# Designing a minibinder for a bacterial acyl carrier protein: problems with worked solutions

The target is a bacterial acyl carrier protein, a small protein that carries growing acyl chains on a cofactor attached to a conserved serine. The binder is a 64-residue minibinder whose two helices, helix 1 and helix 2, supply most of its contacts.

The site on the target combines a greasy surface with a polar rim. Leu40, Leu41, Leu44, Leu56 and Phe64 offer hydrophobic side chains, and Pro61 adds a flat, nonpolar patch. Around them sit the acidic residues Asp36, Glu48 and Glu65 and the basic Lys62.

Structures and outcomes here are all computed: a model generates each interface, the binding effect is predicted by scoring it, and nothing is measured.

Target sequence: MRMSIEADLGRFICSEVVPEGGVTRGEALISSGKVDSLGLLQILGYIEQNYGVTLLASGNPKDFESIHTLSAAILRARTRSV

Starting binder sequence: SINSAKGWSKATLKRKVAGFKGWAERSLRELRAKGKRSESEEEEIAILEKMLALLNEKERILNA

Modelled complex:
């Protein structure tokens, strides 16, 4: 089954990164303290492997604020590479 | 689809941490060099500082 980027990323983060309690799509990831150093690397690794983008090249740290902003950044990165 | 950072070797983790730190440090340096920053740019600095704190801790653990 094919899911939107936001739905798929949200599933991954809530199941693998923040399994206790999860996070909502707009909730702060880093500022809340819910994502630790391993969690941050898990998110970046997942994005590289599953969407083929490296968000660091896009350069905006606010992209890492939430599942929603990350998903928008992934979409922008994929669109820009065309 | 679940092959995340947990499945990476220690050497790969070290390399990814170093790359991410480099990006965060360059981004922070550029923002701090501005004579005046917007509220949004101040928020970017705060996020970068938290990210660097997490990455420095991880690097210390990986190098221990």

Each candidate is compared with the parent, the best design so far. The first parent is the starting binder.

## 1. Lys6→Arg/Leu54→Arg

Problem: In the parent, the binder's Lys6 lies in a loop without a steady target contact, while Leu54, on helix 2, packs against the target's Asp36 and Ser37. Describe how the Lys6→Arg/Leu54→Arg candidate binds the target compared with the parent.

Solution: It is predicted to bind much more weakly, so the parent stays. The model no longer places the binder with confidence, and no new contacts can be read. Lys6→Arg keeps its positive charge, whereas Leu54→Arg puts a charge where a hydrophobic side chain packed. That may be the costlier change, but the pair is not separated here.

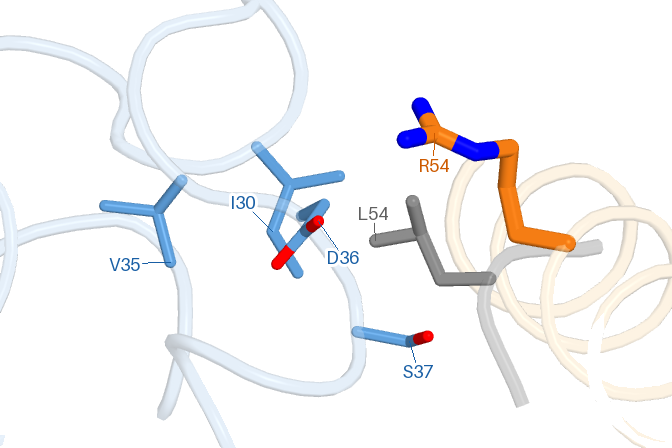
Close-up of Leu54→Arg, with the old side chain in gray, the new one in orange, and the target's Ile30, Val35, Asp36 and Ser37 in blue. In every panel, a dashed line is a polar contact in that particular model; a bond that most other predictions lack is treated as absent in the text.

## 2. Leu48→Met

Problem: The binder's Leu48, on helix 2, packs against the target's Pro61. What is Leu48→Met likely to do to binding?

Solution: Likely diminish it, and by a large margin in the prediction. The parent is kept. The modelled interface loses its definition, so there are no contacts to compare. Methionine is also hydrophobic, so lost greasiness is not an obvious cause; the contacts leave this result unexplained.

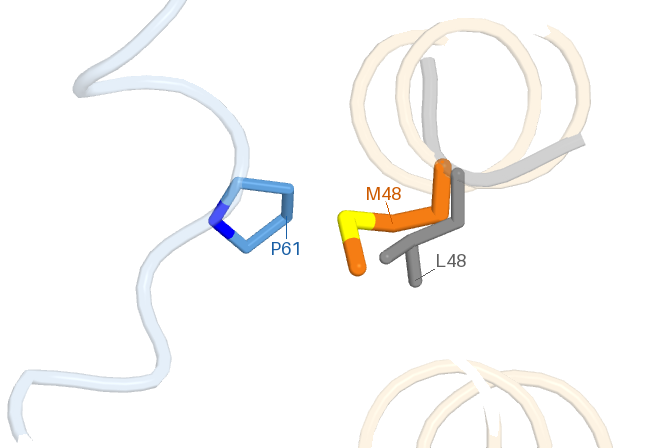
Close-up of Leu48→Met, with the target's Pro61.

## 3. Leu48→Lys

Problem: The same Leu48, still resting on Pro61 of the target, is now exchanged for a charged residue. Is the binding of the binder to the target lower or higher after Leu48→Lys?

Solution: Much lower, according to the prediction, and the parent remains in place. Again the model settles on no reliable arrangement. A charged side chain is a poor partner for nonpolar Pro61, which probably contributes. It cannot be the whole story at this position, since uncharged methionine is predicted to do badly too.

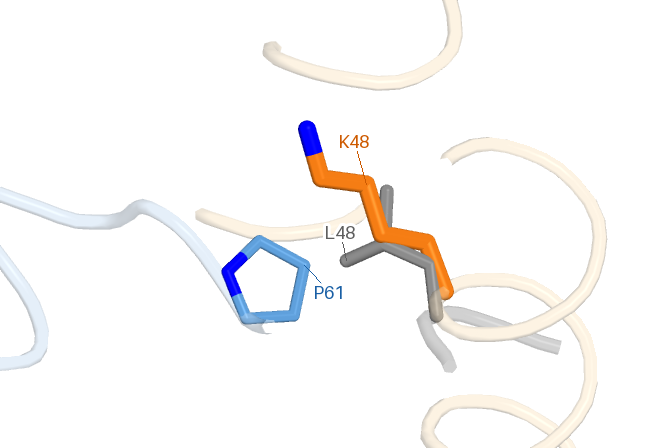
Close-up of Leu48→Lys, with the target's Pro61.

## 4. Glu44→Phe

Problem: The binder's Glu44, on helix 2, lies against the target's Pro61 and Lys62. Is binding impaired by Glu44→Phe?

Solution: Yes, it is predicted to be severely impaired, and the candidate is set aside. No trustworthy pose emerges, so the fate of the individual contacts is unknown. One plausible reason is charge: glutamate is negative and suits the positive Lys62, while phenylalanine offers it no such complement.

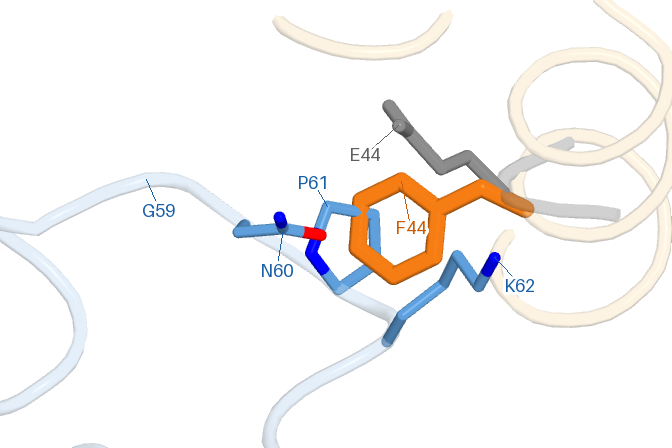
Close-up of Glu44→Phe, with the variant laid onto the earlier design's pose and the target's Gly59, Asn60, Pro61 and Lys62 drawn.

## 5. Phe20→Tyr

Problem: The binder's Phe20, in the middle of helix 1, packs on four hydrophobic target residues: Leu40, Leu44, Leu56 and Phe64. Say whether Phe20→Tyr hurts or helps the binder's binding to the target.

Solution: It helps, and the predicted gain is large. This candidate becomes the parent. Tyr20 still packs on Leu44 and Leu56 and adds a hydrogen bond to the target's Glu48. Elsewhere, the binder's Glu57 now packs on Ser37. The likely reason is that tyrosine keeps an aromatic ring for the leucines while its hydroxyl satisfies a polar neighbor.

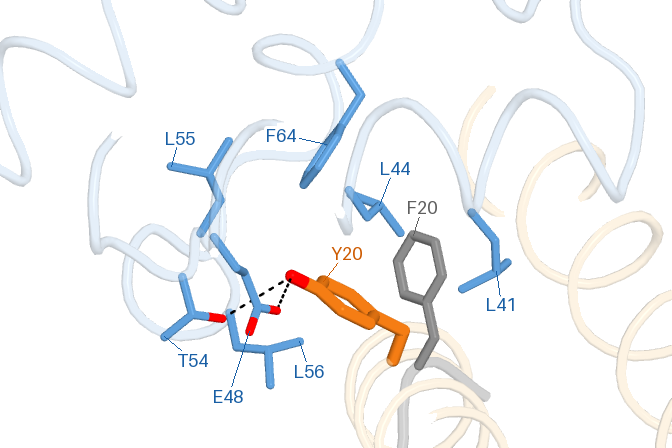
Close-up of Phe20→Tyr, with the target's Leu41, Leu44, Glu48, Thr54, Leu55, Leu56 and Phe64.

## 6. Ile2→Val/Ser4→Thr

Problem: Both residues sit in the loop at the start of the binder. In the current parent, Ile2 has no lasting contact with the target, and Ser4 only grazes the target's Gln42. How does the Ile2→Val/Ser4→Thr candidate bind compared with the parent?

Solution: It is predicted to bind about as the parent does, so the parent is unchanged. Val2 and Thr4 both lack steady target contacts. Since the original side chains contribute so little contact, small changes of shape here probably have little to disturb.

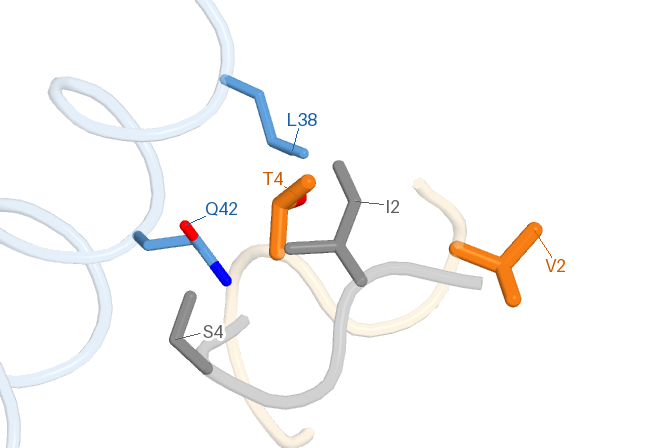
Close-up of Ser4→Thr and Ile2→Val, with the old binder laid onto the new pose and the target's Leu38 and Gln42 drawn.

## 7. Tyr20→Arg/Leu48→Ala

Problem: In the parent, the binder's Tyr20 packs on the target's Leu44 and Leu56 and hydrogen-bonds to Glu48, while Leu48 of the binder packs on Pro61. What is Tyr20→Arg/Leu48→Ala likely to do to binding?

Solution: Likely diminish it, with a large predicted loss. The parent is retained. The model finds no dependable pose for the pair. Together the replacements remove an aromatic ring and shorten a hydrophobic side chain, both plausible costs, but the candidate cannot show how the damage divides between them.

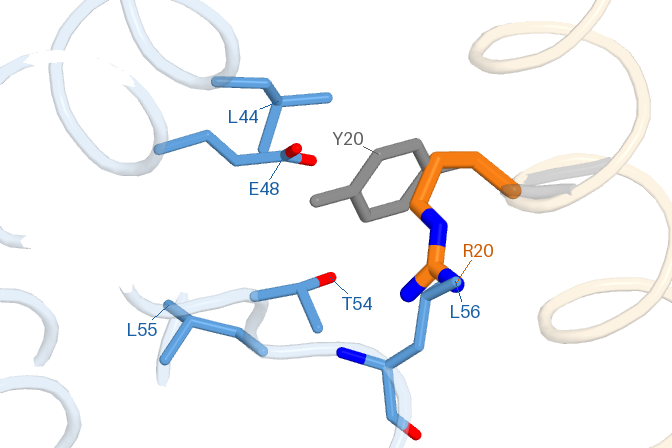
Close-up of Tyr20→Arg, with the variant laid onto the earlier design's pose and the target's Leu44, Glu48, Thr54, Leu55 and Leu56 drawn.

## 8. Leu54→Met

Problem: The binder's Leu54, on helix 2, now packs on the target's Asp36, Ser37 and Leu40. Is binding lower or higher after Leu54→Met?

Solution: Lower, by a plain margin in the prediction, and the parent carries on. Met54 packs on the same three target residues, so the contacts do not account for the loss. Methionine is more flexible than leucine, and holding it in place may cost something, though that remains a guess.

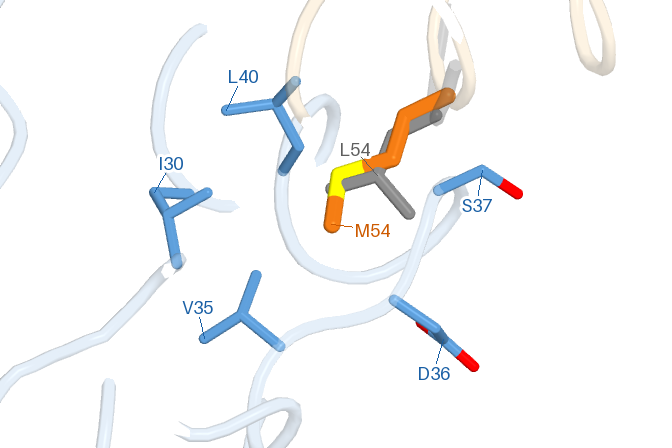
Close-up of Leu54→Met, with the target's Ile30, Val35, Asp36, Ser37 and Leu40.

## 9. Leu54→Phe

Problem: At the same position, Leu54 again starts from its packing on Asp36, Ser37 and Leu40 of the target. Is binding impaired by Leu54→Phe?

Solution: Yes, and the predicted impairment is large, so the parent holds. Phe54 keeps all three contacts and also reaches the target's Ile30 and Val35. More contacts accompany weaker predicted binding, a reminder that counting neighbors is not enough. The bulkier ring may simply fit this spot less well than leucine.

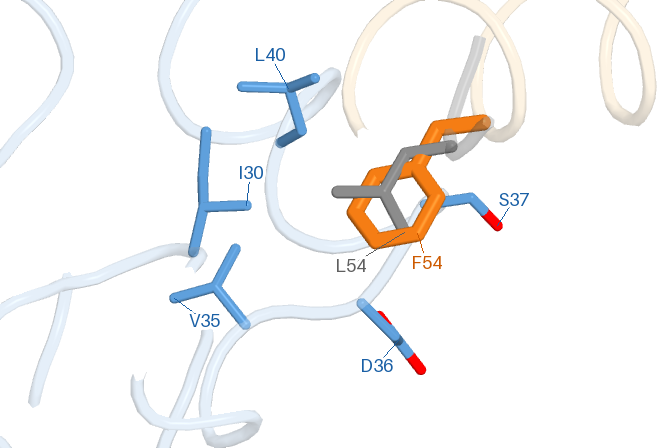
Close-up of Leu54→Phe, with the target's Ile30, Val35, Asp36, Ser37 and Leu40.

## 10. Trp23→Gln/Glu44→Asp

Problem: On helix 1 of the parent, Trp23 packs on the target's Leu56, Pro61 and Phe64. On helix 2, Glu44 packs on Pro61 and Lys62. Does Trp23→Gln/Glu44→Asp hurt or help the binder's binding to the target?

Solution: Neither; predicted binding is essentially the same, and the parent does not change. Gln23 packs on Leu56 and Ala57 and hydrogen-bonds to the backbone of Ala57, while Asp44 rests on Pro61 and forms a salt bridge with Lys62. Polar contacts may be making up for the lost aromatic packing, but which replacement contributes what is unresolved.

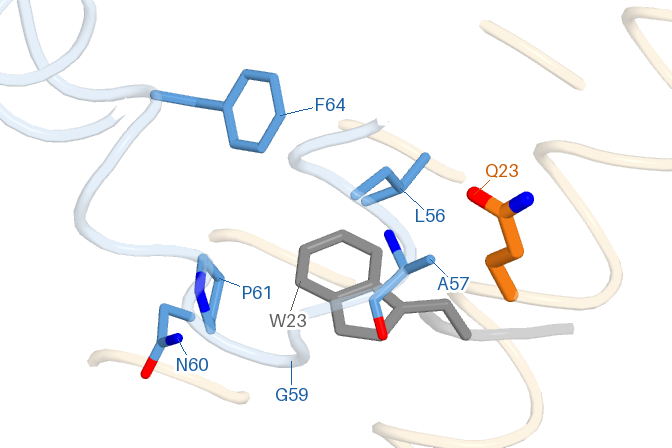
Close-up of Trp23→Gln, with the target's Leu56, Ala57, Gly59, Asn60, Pro61 and Phe64.

## 11. Glu43→Leu

Problem: The binder's Glu43, on helix 2, forms a salt bridge with the target's Lys62. How does the Glu43→Leu candidate bind compared with the parent?

Solution: It is predicted to bind about equally well, and the parent is kept. Leu43 packs on Lys62 instead of pairing with its charge, and the binder's Ile47 no longer packs on that lysine. Hydrophobic contact with the long lysine side chain may compensate for the missing salt bridge, which does not appear decisive at this position.

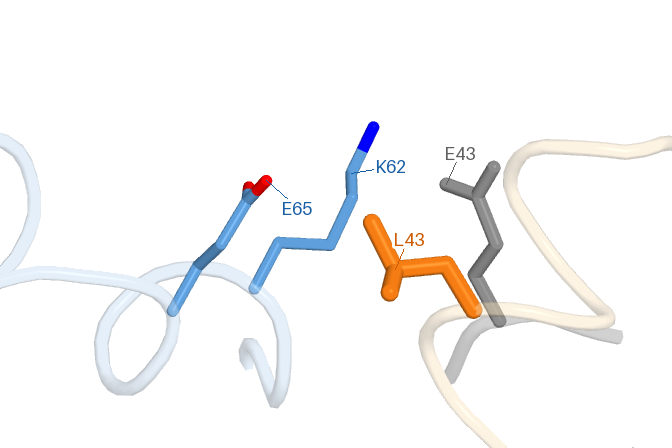
Close-up of Glu43→Leu, with the target's Lys62 and Glu65.

## 12. Trp8→Ile

Problem: The binder's Trp8, in the loop before helix 1, packs on the target's Gly45, Glu48 and Gln49. What is Trp8→Ile likely to do to binding?

Solution: Likely diminish it; the predicted loss is plain, and the parent stays. Ile8 makes only slight contact with Gln49. The binder's Tyr20 gains packing on Leu41, evidently without making up the difference. Isoleucine is much smaller than tryptophan, so it probably covers too little of the target here.

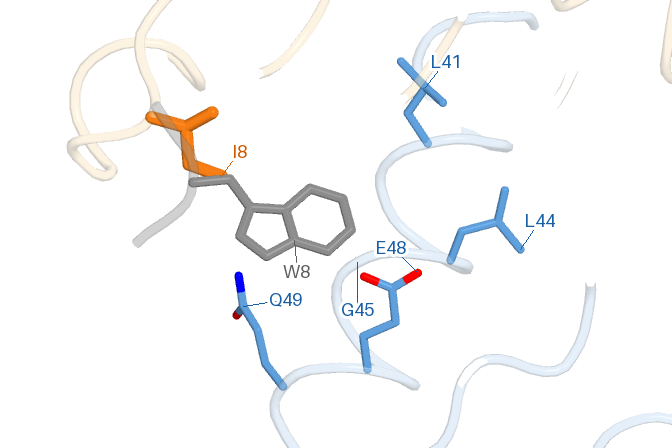
Close-up of Trp8→Ile, with the target's Leu41, Leu44, Gly45, Glu48 and Gln49.

## 13. Gly19→Glu

Problem: The binder's Gly19, on helix 1, has only a marginal contact with the target's Leu56. Is binding lower or higher after Gly19→Glu?

Solution: Higher, by a plain margin in the prediction, and the candidate becomes the new parent. Glu19 packs on Leu56. Glycine has no side chain to offer, so the simplest explanation is that the longer residue adds contact where there was almost none.

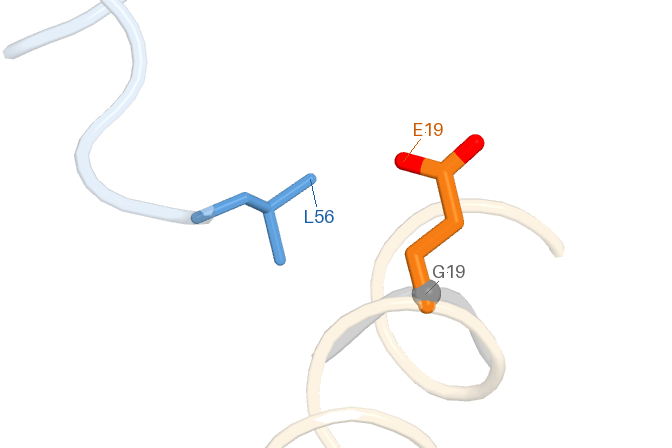
Close-up of Gly19→Glu, with the target's Leu56.

## 14. Glu57→Ser

Problem: The binder's Glu57, near the end of helix 2, packs on the target's Ser37. Is binding impaired by Glu57→Ser?

Solution: Yes, plainly so in the prediction, and the parent is not replaced. Ser57 has little more than a passing contact with Ser37, and the binder's Glu19 also loses its packing on Leu56. Serine's shorter side chain probably explains the local loss; the contacts do not show why the distant one follows.

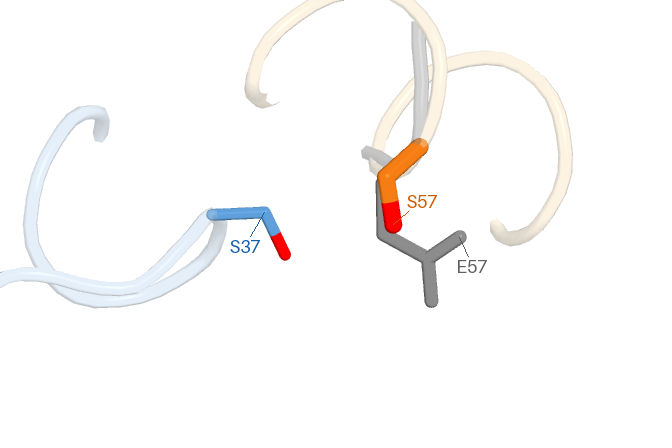
Close-up of Glu57→Ser, with the target's Ser37.

## 15. Ser27→Leu/Glu44→Asp

Problem: The binder's Ser27, on helix 1, has no stable target contact, while Glu44 packs on the target's Pro61 and Lys62. Does Ser27→Leu/Glu44→Asp hurt or help binding to the target?

Solution: It helps, by a plain predicted margin, and this candidate takes over as the parent. Leu27 packs on Gly59 and Pro61; Asp44 packs on Pro61 and forms a salt bridge with Lys62. Tyr20 gains a hydrogen bond to the backbone of Leu55, and the backbone of the binder's Ser40 gains one to Lys62. New hydrophobic contact and charge pairing both suit the site, but their shares cannot be separated.

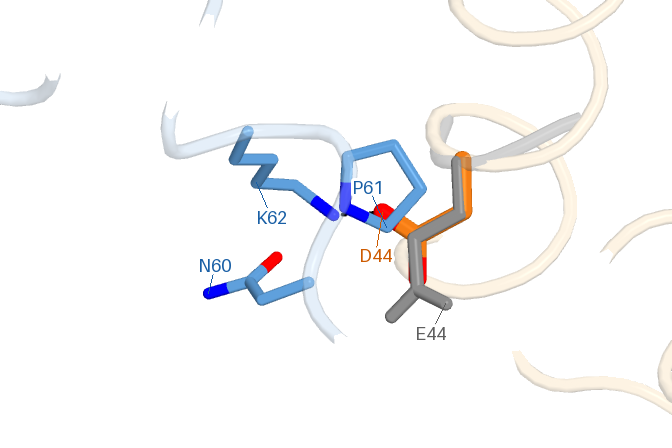
Close-up of Glu44→Asp, with the target's Asn60, Pro61 and Lys62.

## 16. Ala5→Glu

Problem: The binder's Ala5, in the first loop, only skims the target's Leu41 and Gly45. How does the Ala5→Glu candidate bind compared with the parent?

Solution: The prediction puts it level with the parent, which therefore stands. Glu5 packs on Leu41, yet this brings no predicted gain. A charged residue beside a leucine is not an ideal match, which may offset the added contact.

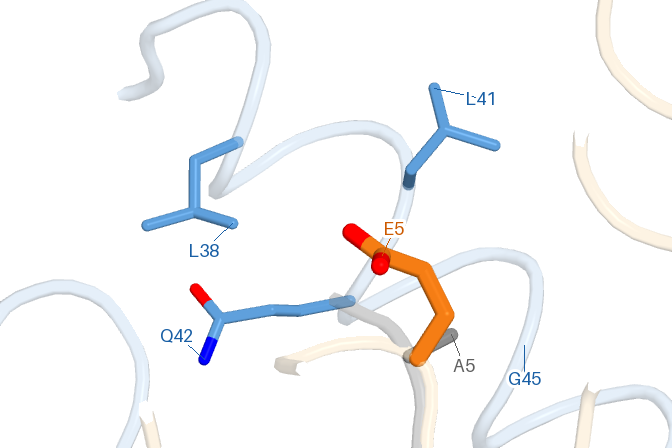
Close-up of Ala5→Glu, with the target's Leu38, Leu41, Gln42 and Gly45.

## The best design and what the target wants

The overall best is the parent left standing after the last candidate: the starting binder with Gly19→Glu, Phe20→Tyr, Ser27→Leu and Glu44→Asp. It is predicted to bind far more tightly than the starting binder, through a confidently modelled interface. Whether it binds in reality is unknown.

Final binder sequence: SINSAKGWSKATLKRKVAEYKGWAERLLRELRAKGKRSESEEEDIAILEKMLALLNEKERILNA

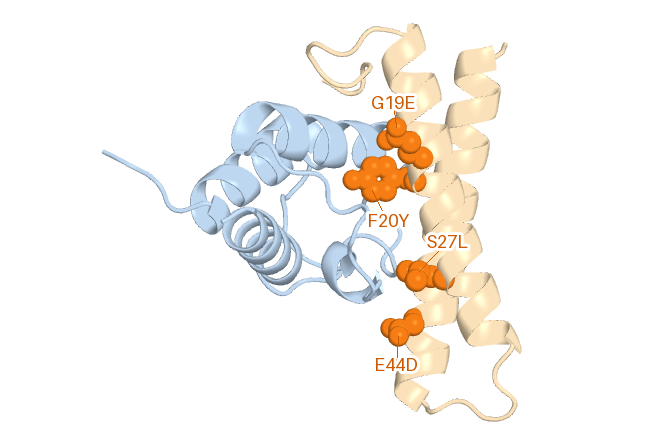
The whole final complex, with the target in pale blue, the binder in pale orange, and the side chains that differ from the start as orange spheres.

What does this target want from a binder? On helix 1, the predictions favor tyrosine at position 20, where an aromatic ring meets Leu44 and Leu56 and a hydroxyl can serve polar partners. They favor a side chain longer than glycine's at position 19, beside Leu56. Leucine at position 27 looks promising against Gly59 and Pro61, though it was tried only together with Asp44. In the loop before the helix, large, aromatic Trp8 is preferred to isoleucine over Gly45, Glu48 and Gln49.

On helix 2, leucine is the predicted choice at 48 and 54. Methionine does worse at both, even though it is hydrophobic, so shape seems to matter as well as greasiness. Position 44, facing Pro61 and Lys62, suits an acidic residue; aspartate appears only in paired replacements, so its advantage over glutamate is unproven. Glu57 is favored over serine beside Ser37.

Other positions are more forgiving in the predictions: 2 and 4 in their conservative double replacement, 5 with alanine or glutamate, and 43 with glutamate or leucine. Trp23 may be replaceable by glutamine, but that was seen only alongside Asp44.

The predictions advise against phenylalanine at 44 or 54 and lysine at 48. They also warn against candidates carrying arginine at 20 or 54, although each arginine came with a second replacement. Above all, added contact is no guarantee of tighter predicted binding, as Phe54 and Glu5 both show.